The target is a DUF1795 domain-containing protein from Actinomycetes.

Target sequence: MATSMPVPIEFRLPEGWQAAKPDEVGAPGAAFVALHPTSQVPGFTTNITIDGEVRSDEISLVEVAEESVTNLAEASRGVAVSDRREIGSADAPGLTQLLTVSAVIGETTRELVQCQVYLAMPDERDPGVRAVVRLAMTAPSEQFDSVRADFQEFVSTVRAGSSGDSGTPGDSSSPSG

Starting minibinder sequence: QVRPDWIIRIYFFRREGVDVSRPYPLDGLVVFYDADGNEVPDSDVLYYASGDPDSEEAEELREQFAPEEAARRARYRRR

Predicted starting complex, target first:
């Protein structure tokens, strides 16, 4: 295998969230899934997902976010964007958006809220492309307020590193041996 | 069972030679670290978005980025 330099992302999960295998919970496109079982409703469990893709650096995060809305609209009864905000800097662009989704689950339509955070990271080995990582939380609309702080805590723990450093993140205060 | 003080790291990587003129999903190697910064092998949540976790490519990545898991798997294979 020809191996490109990986782009590390680190984070912690808030209390009450459990890691799950994406394939086993119906999220095969995600690199990581966590579930919040105490927010479960019939047919749907509140979750956090993380995925990534490579995109041309000519594609803006707004265009990526609009593609996500289009894809969700095709898979649902409707999607509305209630907020979208570009964040970060030219060297480390980001975007957040808040969506409401009318999803068909079983025989019923369920109103969901999805909060998305996009982070773009350049690939030093191939200038002209970049990694776009998406962090998302999806919850039933009635439960969104009760888990919103958990998602904010999760996002606050996320760090994106340079692709050249594989060492332990942050403060390594262990005695040297 | 992940604890709140564990750190989770995802190493996203792109295989060379793939067509990047359109969206291409990144593979991810997920590694767990306990509160002391030690790798936690056998977490059952290691995942590769587009690949086989038993491939030579996956093992090569583990040897570099998840050496405790790689060592655990090597002991299992010798049986």
């Amino acid at each position: 295998m020809a191996t490109s330099m990986p782009v590390p992302i680190e984070f912690r999960l808030p209390e009450g969230w459990q890691a799950a295998k994406p394939d086993e919970v119906g999220a095969p496109g995600a690199a990581f899934v966590a579930l919040h079982p105490t927010s479960q409703v019939p047919g749907f469990t509140t979750n956090i997902t993380i995925d990534g893709e490579v995109r041309s650096d000519e594609i803006s995060l707004v265009e990526v976010a609009e593609e996500s809305v289009t894809n969700l609209a095709e898979a649902s009864r409707g999607v509305a964007v209630s907020d979208r905000r570009e964040i970060g800097s030219a060297d480390a662009p980001g975007l957040t958006q808040l969506l409401t989704v009318s999803a068909v689950i079983g025989e019923t339509t369920r109103e969901l809220v999805q909060c998305q955070v996009y982070l773009a990271m350049p690939d030093e080995r191939d200038p002209g492309v970049r990694a776009v990582v998406r962090l998302a939380m999806t919850a039933p609309s009635e439960q969104f307020d009760s888990v919103r702080a958990d998602f904010q805590e999760f996002v606050s723990t996320v760090r994106a590193g340079s692709s050249g450093d594989s060492g332990t993140p942050g403060d390594s205060s262990s005695p040297s041996g | 069972q992940v604890r709140p003080d564990w750190i989770i790291r995802i190493y996203f990587f792109r295989r060379e030679g793939v067509d990047v003129s359109r969206p291409y999903p990144l593979d991810g190697l997920v590694v767990f670290y306990d509160a002391d910064g030690n790798e936690v092998p056998d977490s059952d949540v290691l995942y590769y978005a587009s690949g086989d976790p038993d491939s030579e490519e996956a093992e090569e990545l583990r040897e570099q980025f998840a050496p405790e898991e790689a060592a655990r798997r090597a002991r299992y294979r010798r049986r």

Every structure and binding effect described here is a computational prediction, not a measurement.

In round 1, the Arg14Met/Leu26Pro variant is predicted to bind far less tightly than the starting design, which remains the incumbent. Binder Arg14 originally forms salt bridges with target Asp123 and Asp126, while Leu26 shares a backbone hydrogen bond with target Gly52. Methionine has no charge and proline no amide hydrogen, so either mutation could be costly, but the variant cannot be placed reliably on the target.

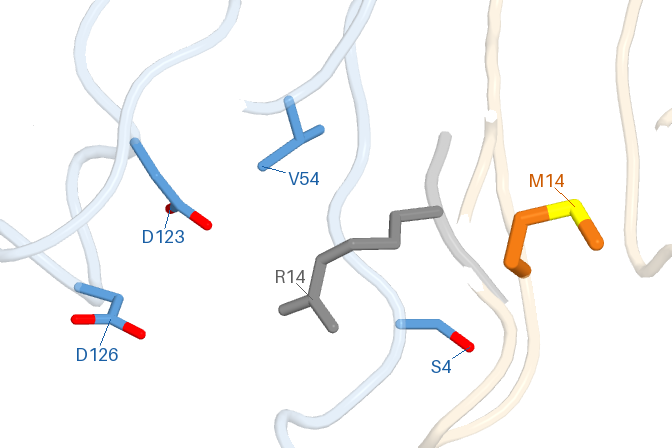
Arg14Met, with the old side chain in gray, the new one in orange, and target Ser4, Val54, Asp123 and Asp126 in blue. Throughout, dashed lines are the polar contacts of just the one model drawn; the text goes by what most predictions agree on, which may be fewer bonds.

Round 2 modifies the binder through Tyr11Leu/Glu16Ile, and its predicted affinity falls sharply. In the incumbent, Tyr11 on the first strand rests against target Pro8, and loop residue Glu16 against target Thr3. The variant has no dependable binding mode, and these modest contacts do not explain so large a loss.

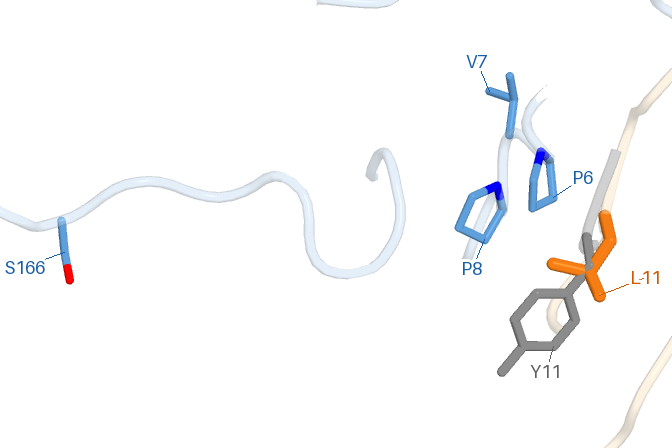
Tyr11Leu with target Pro6, Val7 and Pro8.

The Arg9Tyr/Asp44Glu variant of round 3 shows much poorer predicted binding. Binder Arg9, on the first strand, pairs with target Glu10, whereas loop residue Asp44 only grazes target Lys21. Losing the salt bridge is the likelier cause, although the variant's placement is too uncertain to tell.

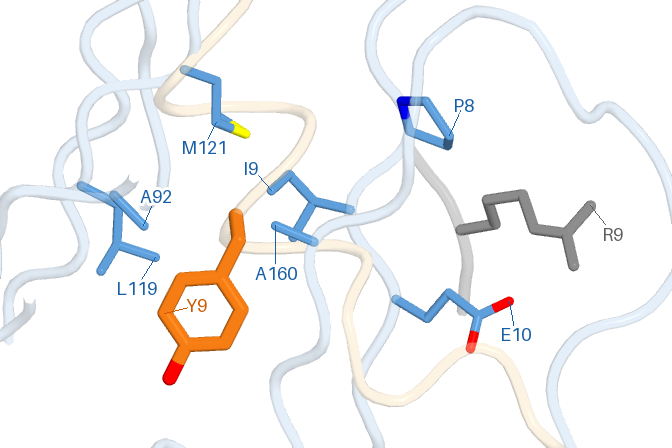
Arg9Tyr, overlaid on the incumbent's pose, with target Pro8, Ile9 and Glu10.

Round 4, Glu16Asp/Leu26Arg, yields a large loss in computed affinity. The binder side chain beside target Thr3 shortens, and a long, charged one replaces the leucine lying against target Val54 and Ala131. Arginine plausibly suits that nonpolar patch poorly, but no reliable complex is available to inspect.

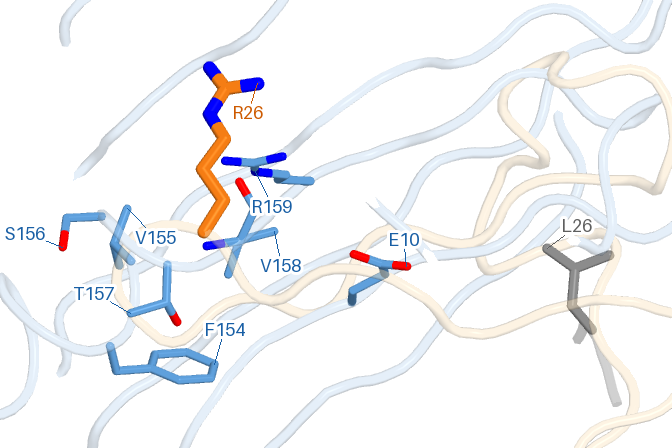
Leu26Arg, overlaid on the incumbent's pose, with target Glu10 and Phe154 through Arg159.

In round 5, Leu26His/Pro67Phe is predicted to favor complex formation strongly relative to the incumbent. Binder His26 still touches target Glu53 and Val54 but gives up the backbone bond to Gly52. On the binder helix, Pro67 has no consistent partner, whereas Phe67 meets target Leu72, Ala103 and Leu112. The binder also shifts, gaining a backbone bond from Val20 to target Ser56 and a salt bridge from Asp42 to target Lys21. Covering a hydrophobic patch and relieving the helix of a proline may explain the gain, though neither mutation is tested alone. Both are carried forward.

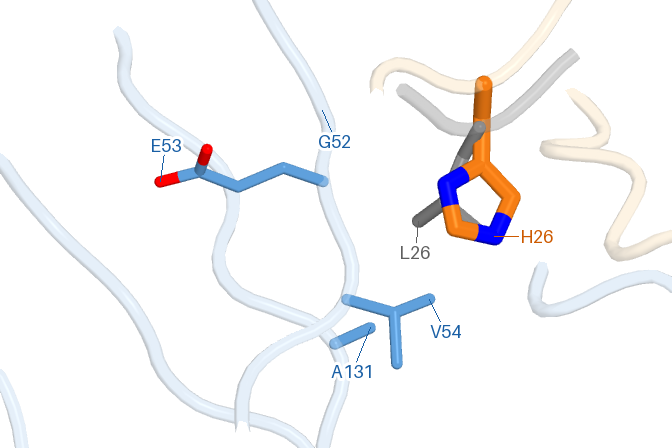
Leu26His with target Gly52, Glu53, Val54 and Ala131.

Predicted binding of the round 6 variant, Ile10Phe/Arg62Ala, is essentially unchanged. Binder residue 10 keeps its backbone bond to target Ile9 but trades packing against Ile9, Phe11, Phe32 and Ile50 for Ala31. On the helix, Ala62 only brushes target Gly26. New contacts from binder Phe67 to target Ala75 and Val101 may compensate, and the incumbent stays.

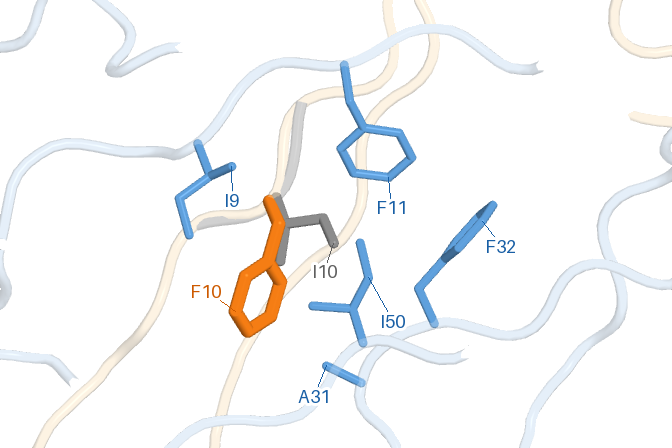
Ile10Phe with target Ile9, Phe11, Ala31, Phe32 and Ile50.

In round 7, the Ile7Leu/Arg62Asn variant is expected to bind about as tightly as the incumbent and is not retained. Like the chemically similar isoleucine, binder Leu7 lies against target Glu10 and Arg12. Binder Asn62 gains a backbone bond to target Val25, while Phe12 loses one to target Val7, suggesting an even exchange.

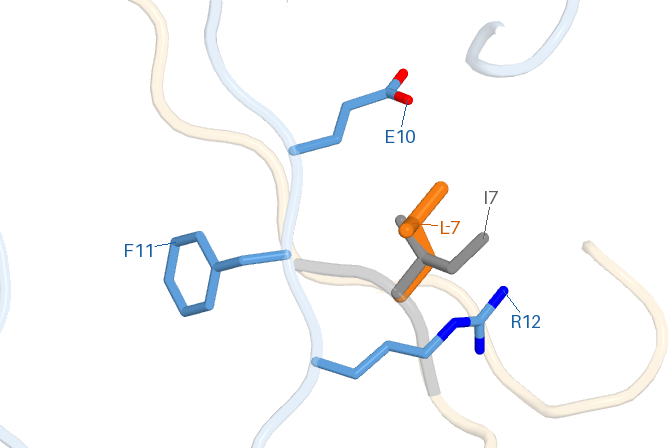
Ile7Leu with target Glu10, Phe11 and Arg12.

Round 8 modifies the binder helix through Glu60Gln/Phe65Trp, and modelled affinity holds steady. Residue 60 stays peripheral. Binder Trp65 keeps phenylalanine's contacts with target Val25, Ala27, Leu35 and Asn47, reaches Val33 and Thr49, and hydrogen-bonds to the Val25 backbone. The site appears to accommodate a larger ring without net benefit, so the incumbent stands.

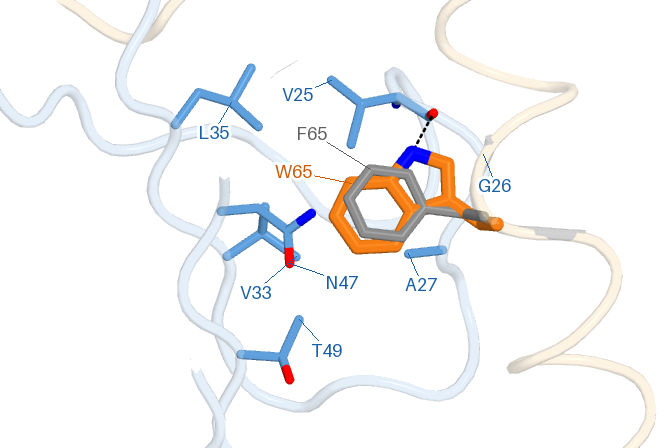
Phe65Trp with target Val25, Val33, Leu35, Asn47 and Thr49.

The Glu68Asp/Arg77Asp variant of round 9 shows about the same predicted binding and is set aside. The shorter carboxylate at binder helix position 68 still hydrogen-bonds to target Gln114. Loop residue 77 has no persistent partner before or after, which may explain why its charge reversal is tolerated.

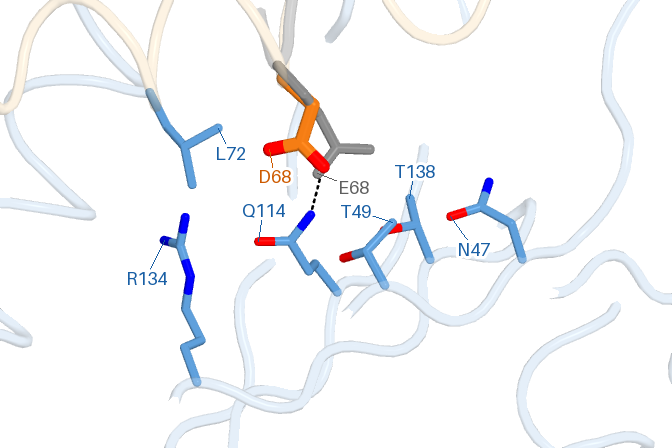
Glu68Asp with target Asn47, Thr49, Gln114 and Arg134.

Round 10, His26Leu/Arg72Gln, yields a gain in predicted affinity. The restored binder Leu26 regains its backbone bond to target Gly52 and nestles against Met5 and Ala131. On the helix, Arg72 forms a salt bridge with target Asp51 but lies near the similarly charged target Arg134. Neutral Gln72 instead hydrogen-bonds to target Asp51 and the Gly29 backbone. Better loop packing and reduced repulsion may both contribute, and the variant becomes the incumbent.

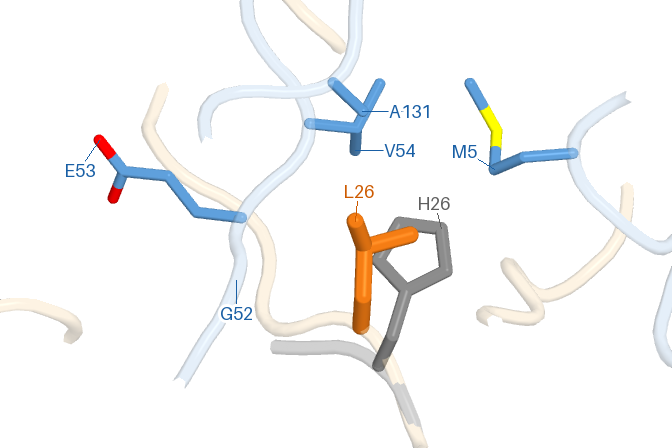
His26Leu with target Met5, Gly52, Glu53 and Ala131.

In round 11, Ile8Glu/Ile10Met is predicted to disfavor complex formation strongly. Both binder strand residues keep their backbone bonds, but Glu8 loses isoleucine's contacts with target Leu13 and Phe32. Met10 moves from target Ile9 and Phe11 toward Ala31 and Phe32, and binder Pro4 releases target Arg12 and Glu15. A carboxylate on a hydrophobic surface is a plausible cause, and the variant is discarded.

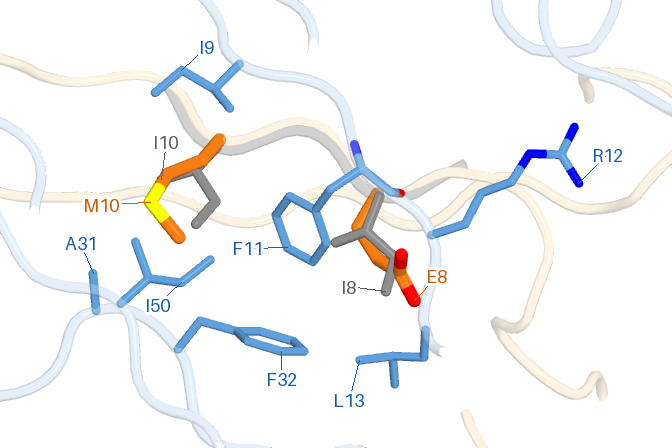
Ile8Glu/Ile10Met with target Ile9, Phe11, Leu13, Phe32 and Ile50.

Computed binding of the round 12 variant, Tyr24Glu/Phe65Leu, is impaired. In the binder loop, Glu24 keeps the backbone bond to target Val54 but lacks tyrosine's packing there. The smaller Leu65 no longer reaches target Ala27 or Leu35, and binder Glu68 loses its bond to target Gln114. Reduced nonpolar contact at either site could be responsible, and neither mutation is kept.

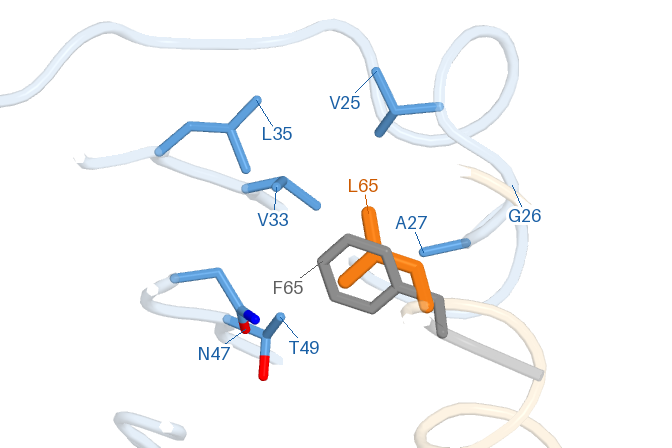
Phe65Leu with target Val25, Ala27, Leu35 and Asn47.

In round 13, the Ile8Val/Tyr48Glu variant is predicted to bind about as tightly as the incumbent, which remains. Binder Val8 loses target Leu13 but, unlike glutamate, holds both Phe11 and Phe32, suggesting that hydrophobicity matters more than exact size. Loop residue Glu48 loses target Gln18 while keeping Leu35, Pro37 and the backbone bond to Ala19.

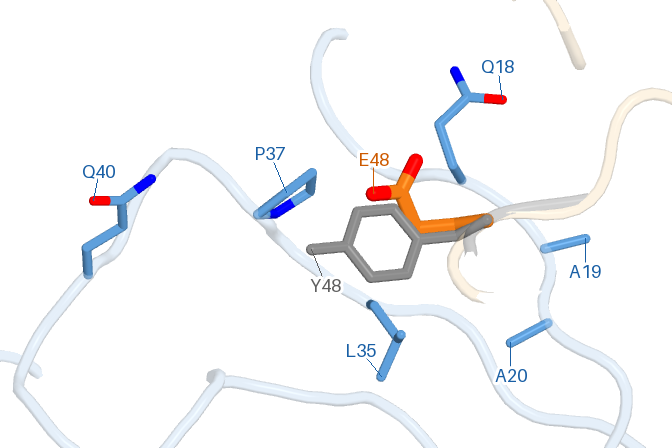
Tyr48Glu with target Gln18, Ala19, Leu35 and Pro37.

Round 14 modifies the binder through Ile10Met/Leu61Tyr, and predicted affinity stays level, leaving the incumbent in place. Met10 exchanges target Phe11 for Ala31 and Phe32, while helix residue Tyr61 preserves leucine's contacts with target Val25 and Leu35. The tolerance of methionine here points to Ile8Glu as the main liability in round 11.

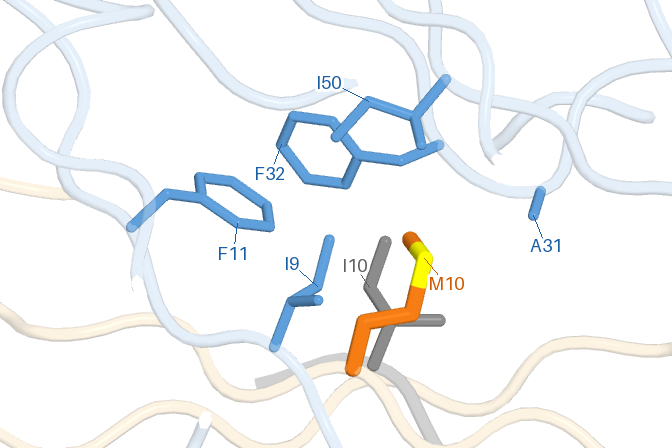
Ile10Met with target Ile9, Phe11, Ala31, Phe32 and Ile50.

The Pro4Arg/Phe65Tyr variant of round 15 shows poorer predicted binding and is dropped. Binder loop residue Arg4 gains a salt bridge with target Glu153 but loses the backbone hydrogen bond to target Arg12. Tyr65, like Leu65 and unlike Trp65, loses contact with target Leu35. Its hydroxyl may fit this largely nonpolar site badly, although the mutations cannot be separated.

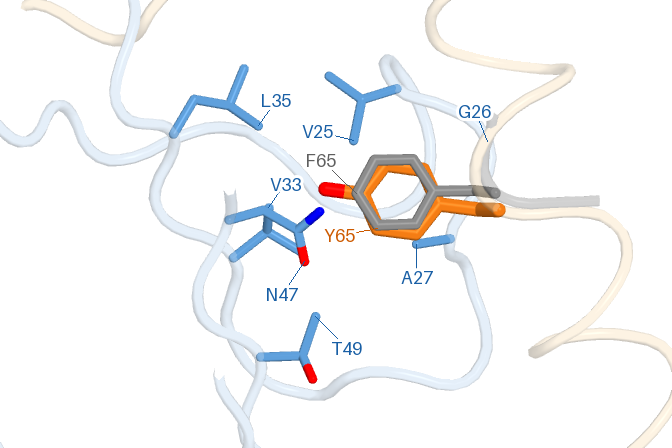
Phe65Tyr with target Val25, Ala27, Leu35 and Asn47.

Round 16, Phe12Tyr/Glu69Gln, yields a loss in modelled affinity. Binder Phe12 shares a backbone bond with target Met5 and sits among Met5, Ile9 and Val133. Of these, Tyr12 retains only Val133 and meets target Ala31 and Gly52 instead. Helix residue Gln69 keeps its contacts with target Pro28 and Gly29, so the added hydroxyl on the strand is the likelier cause.

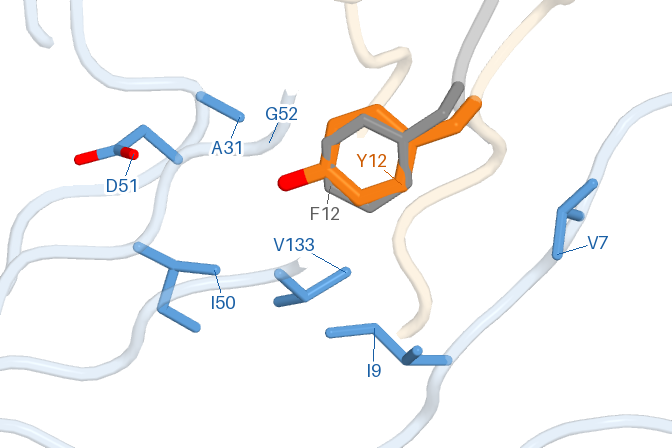
Phe12Tyr with target Ile9, Ala31, Gly52 and Val133.

The best design overall is that of round 10, which differs from the start by Pro67Phe/Arg72Gln and is predicted to bind far better.

Final sequence: QVRPDWIIRIYFFRREGVDVSRPYPLDGLVVFYDADGNEVPDSDVLYYASGDPDSEEAEELREQFAFEEAAQRARYRRR

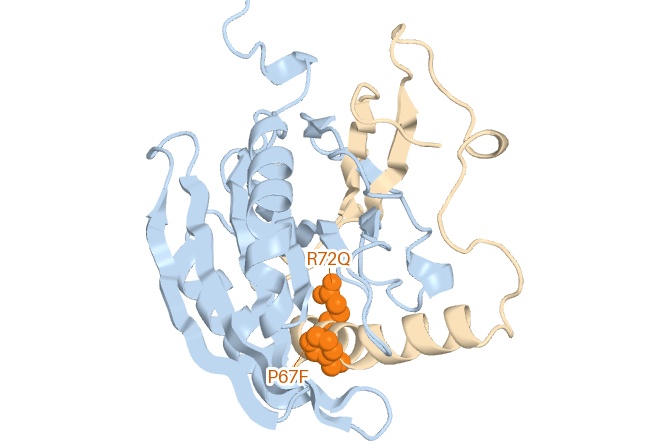
The final complex, with the target in pale blue, the binder in pale orange and the Pro67Phe/Arg72Gln side chains as orange spheres.

The predictions favor a binder whose first strand pairs with the target backbone at Thr3, Met5, Ile9 and Phe11. That strand does best with hydrophobic side chains at positions 8 and 10, phenylalanine at 12, and arginines at 9 and 14 facing target Glu10, Asp123 and Asp126. In the following loop, Tyr24 and Leu26 combine packing with backbone bonds. The favored helix offers phenylalanine or tryptophan at 65, phenylalanine at 67 against target Leu72 and Leu112, and neutral glutamine at 72 beside target Asp51.

Binder positions 7, 10, 48, 60, 61, 62, 68 and 77 tolerate the substitutions tried. Because all mutations come in pairs, the features to avoid are inferred: charge at 8 or 24, proline or arginine at 26, loss of the strand arginines, tyrosine at 12 or 65, and a smaller side chain at 65.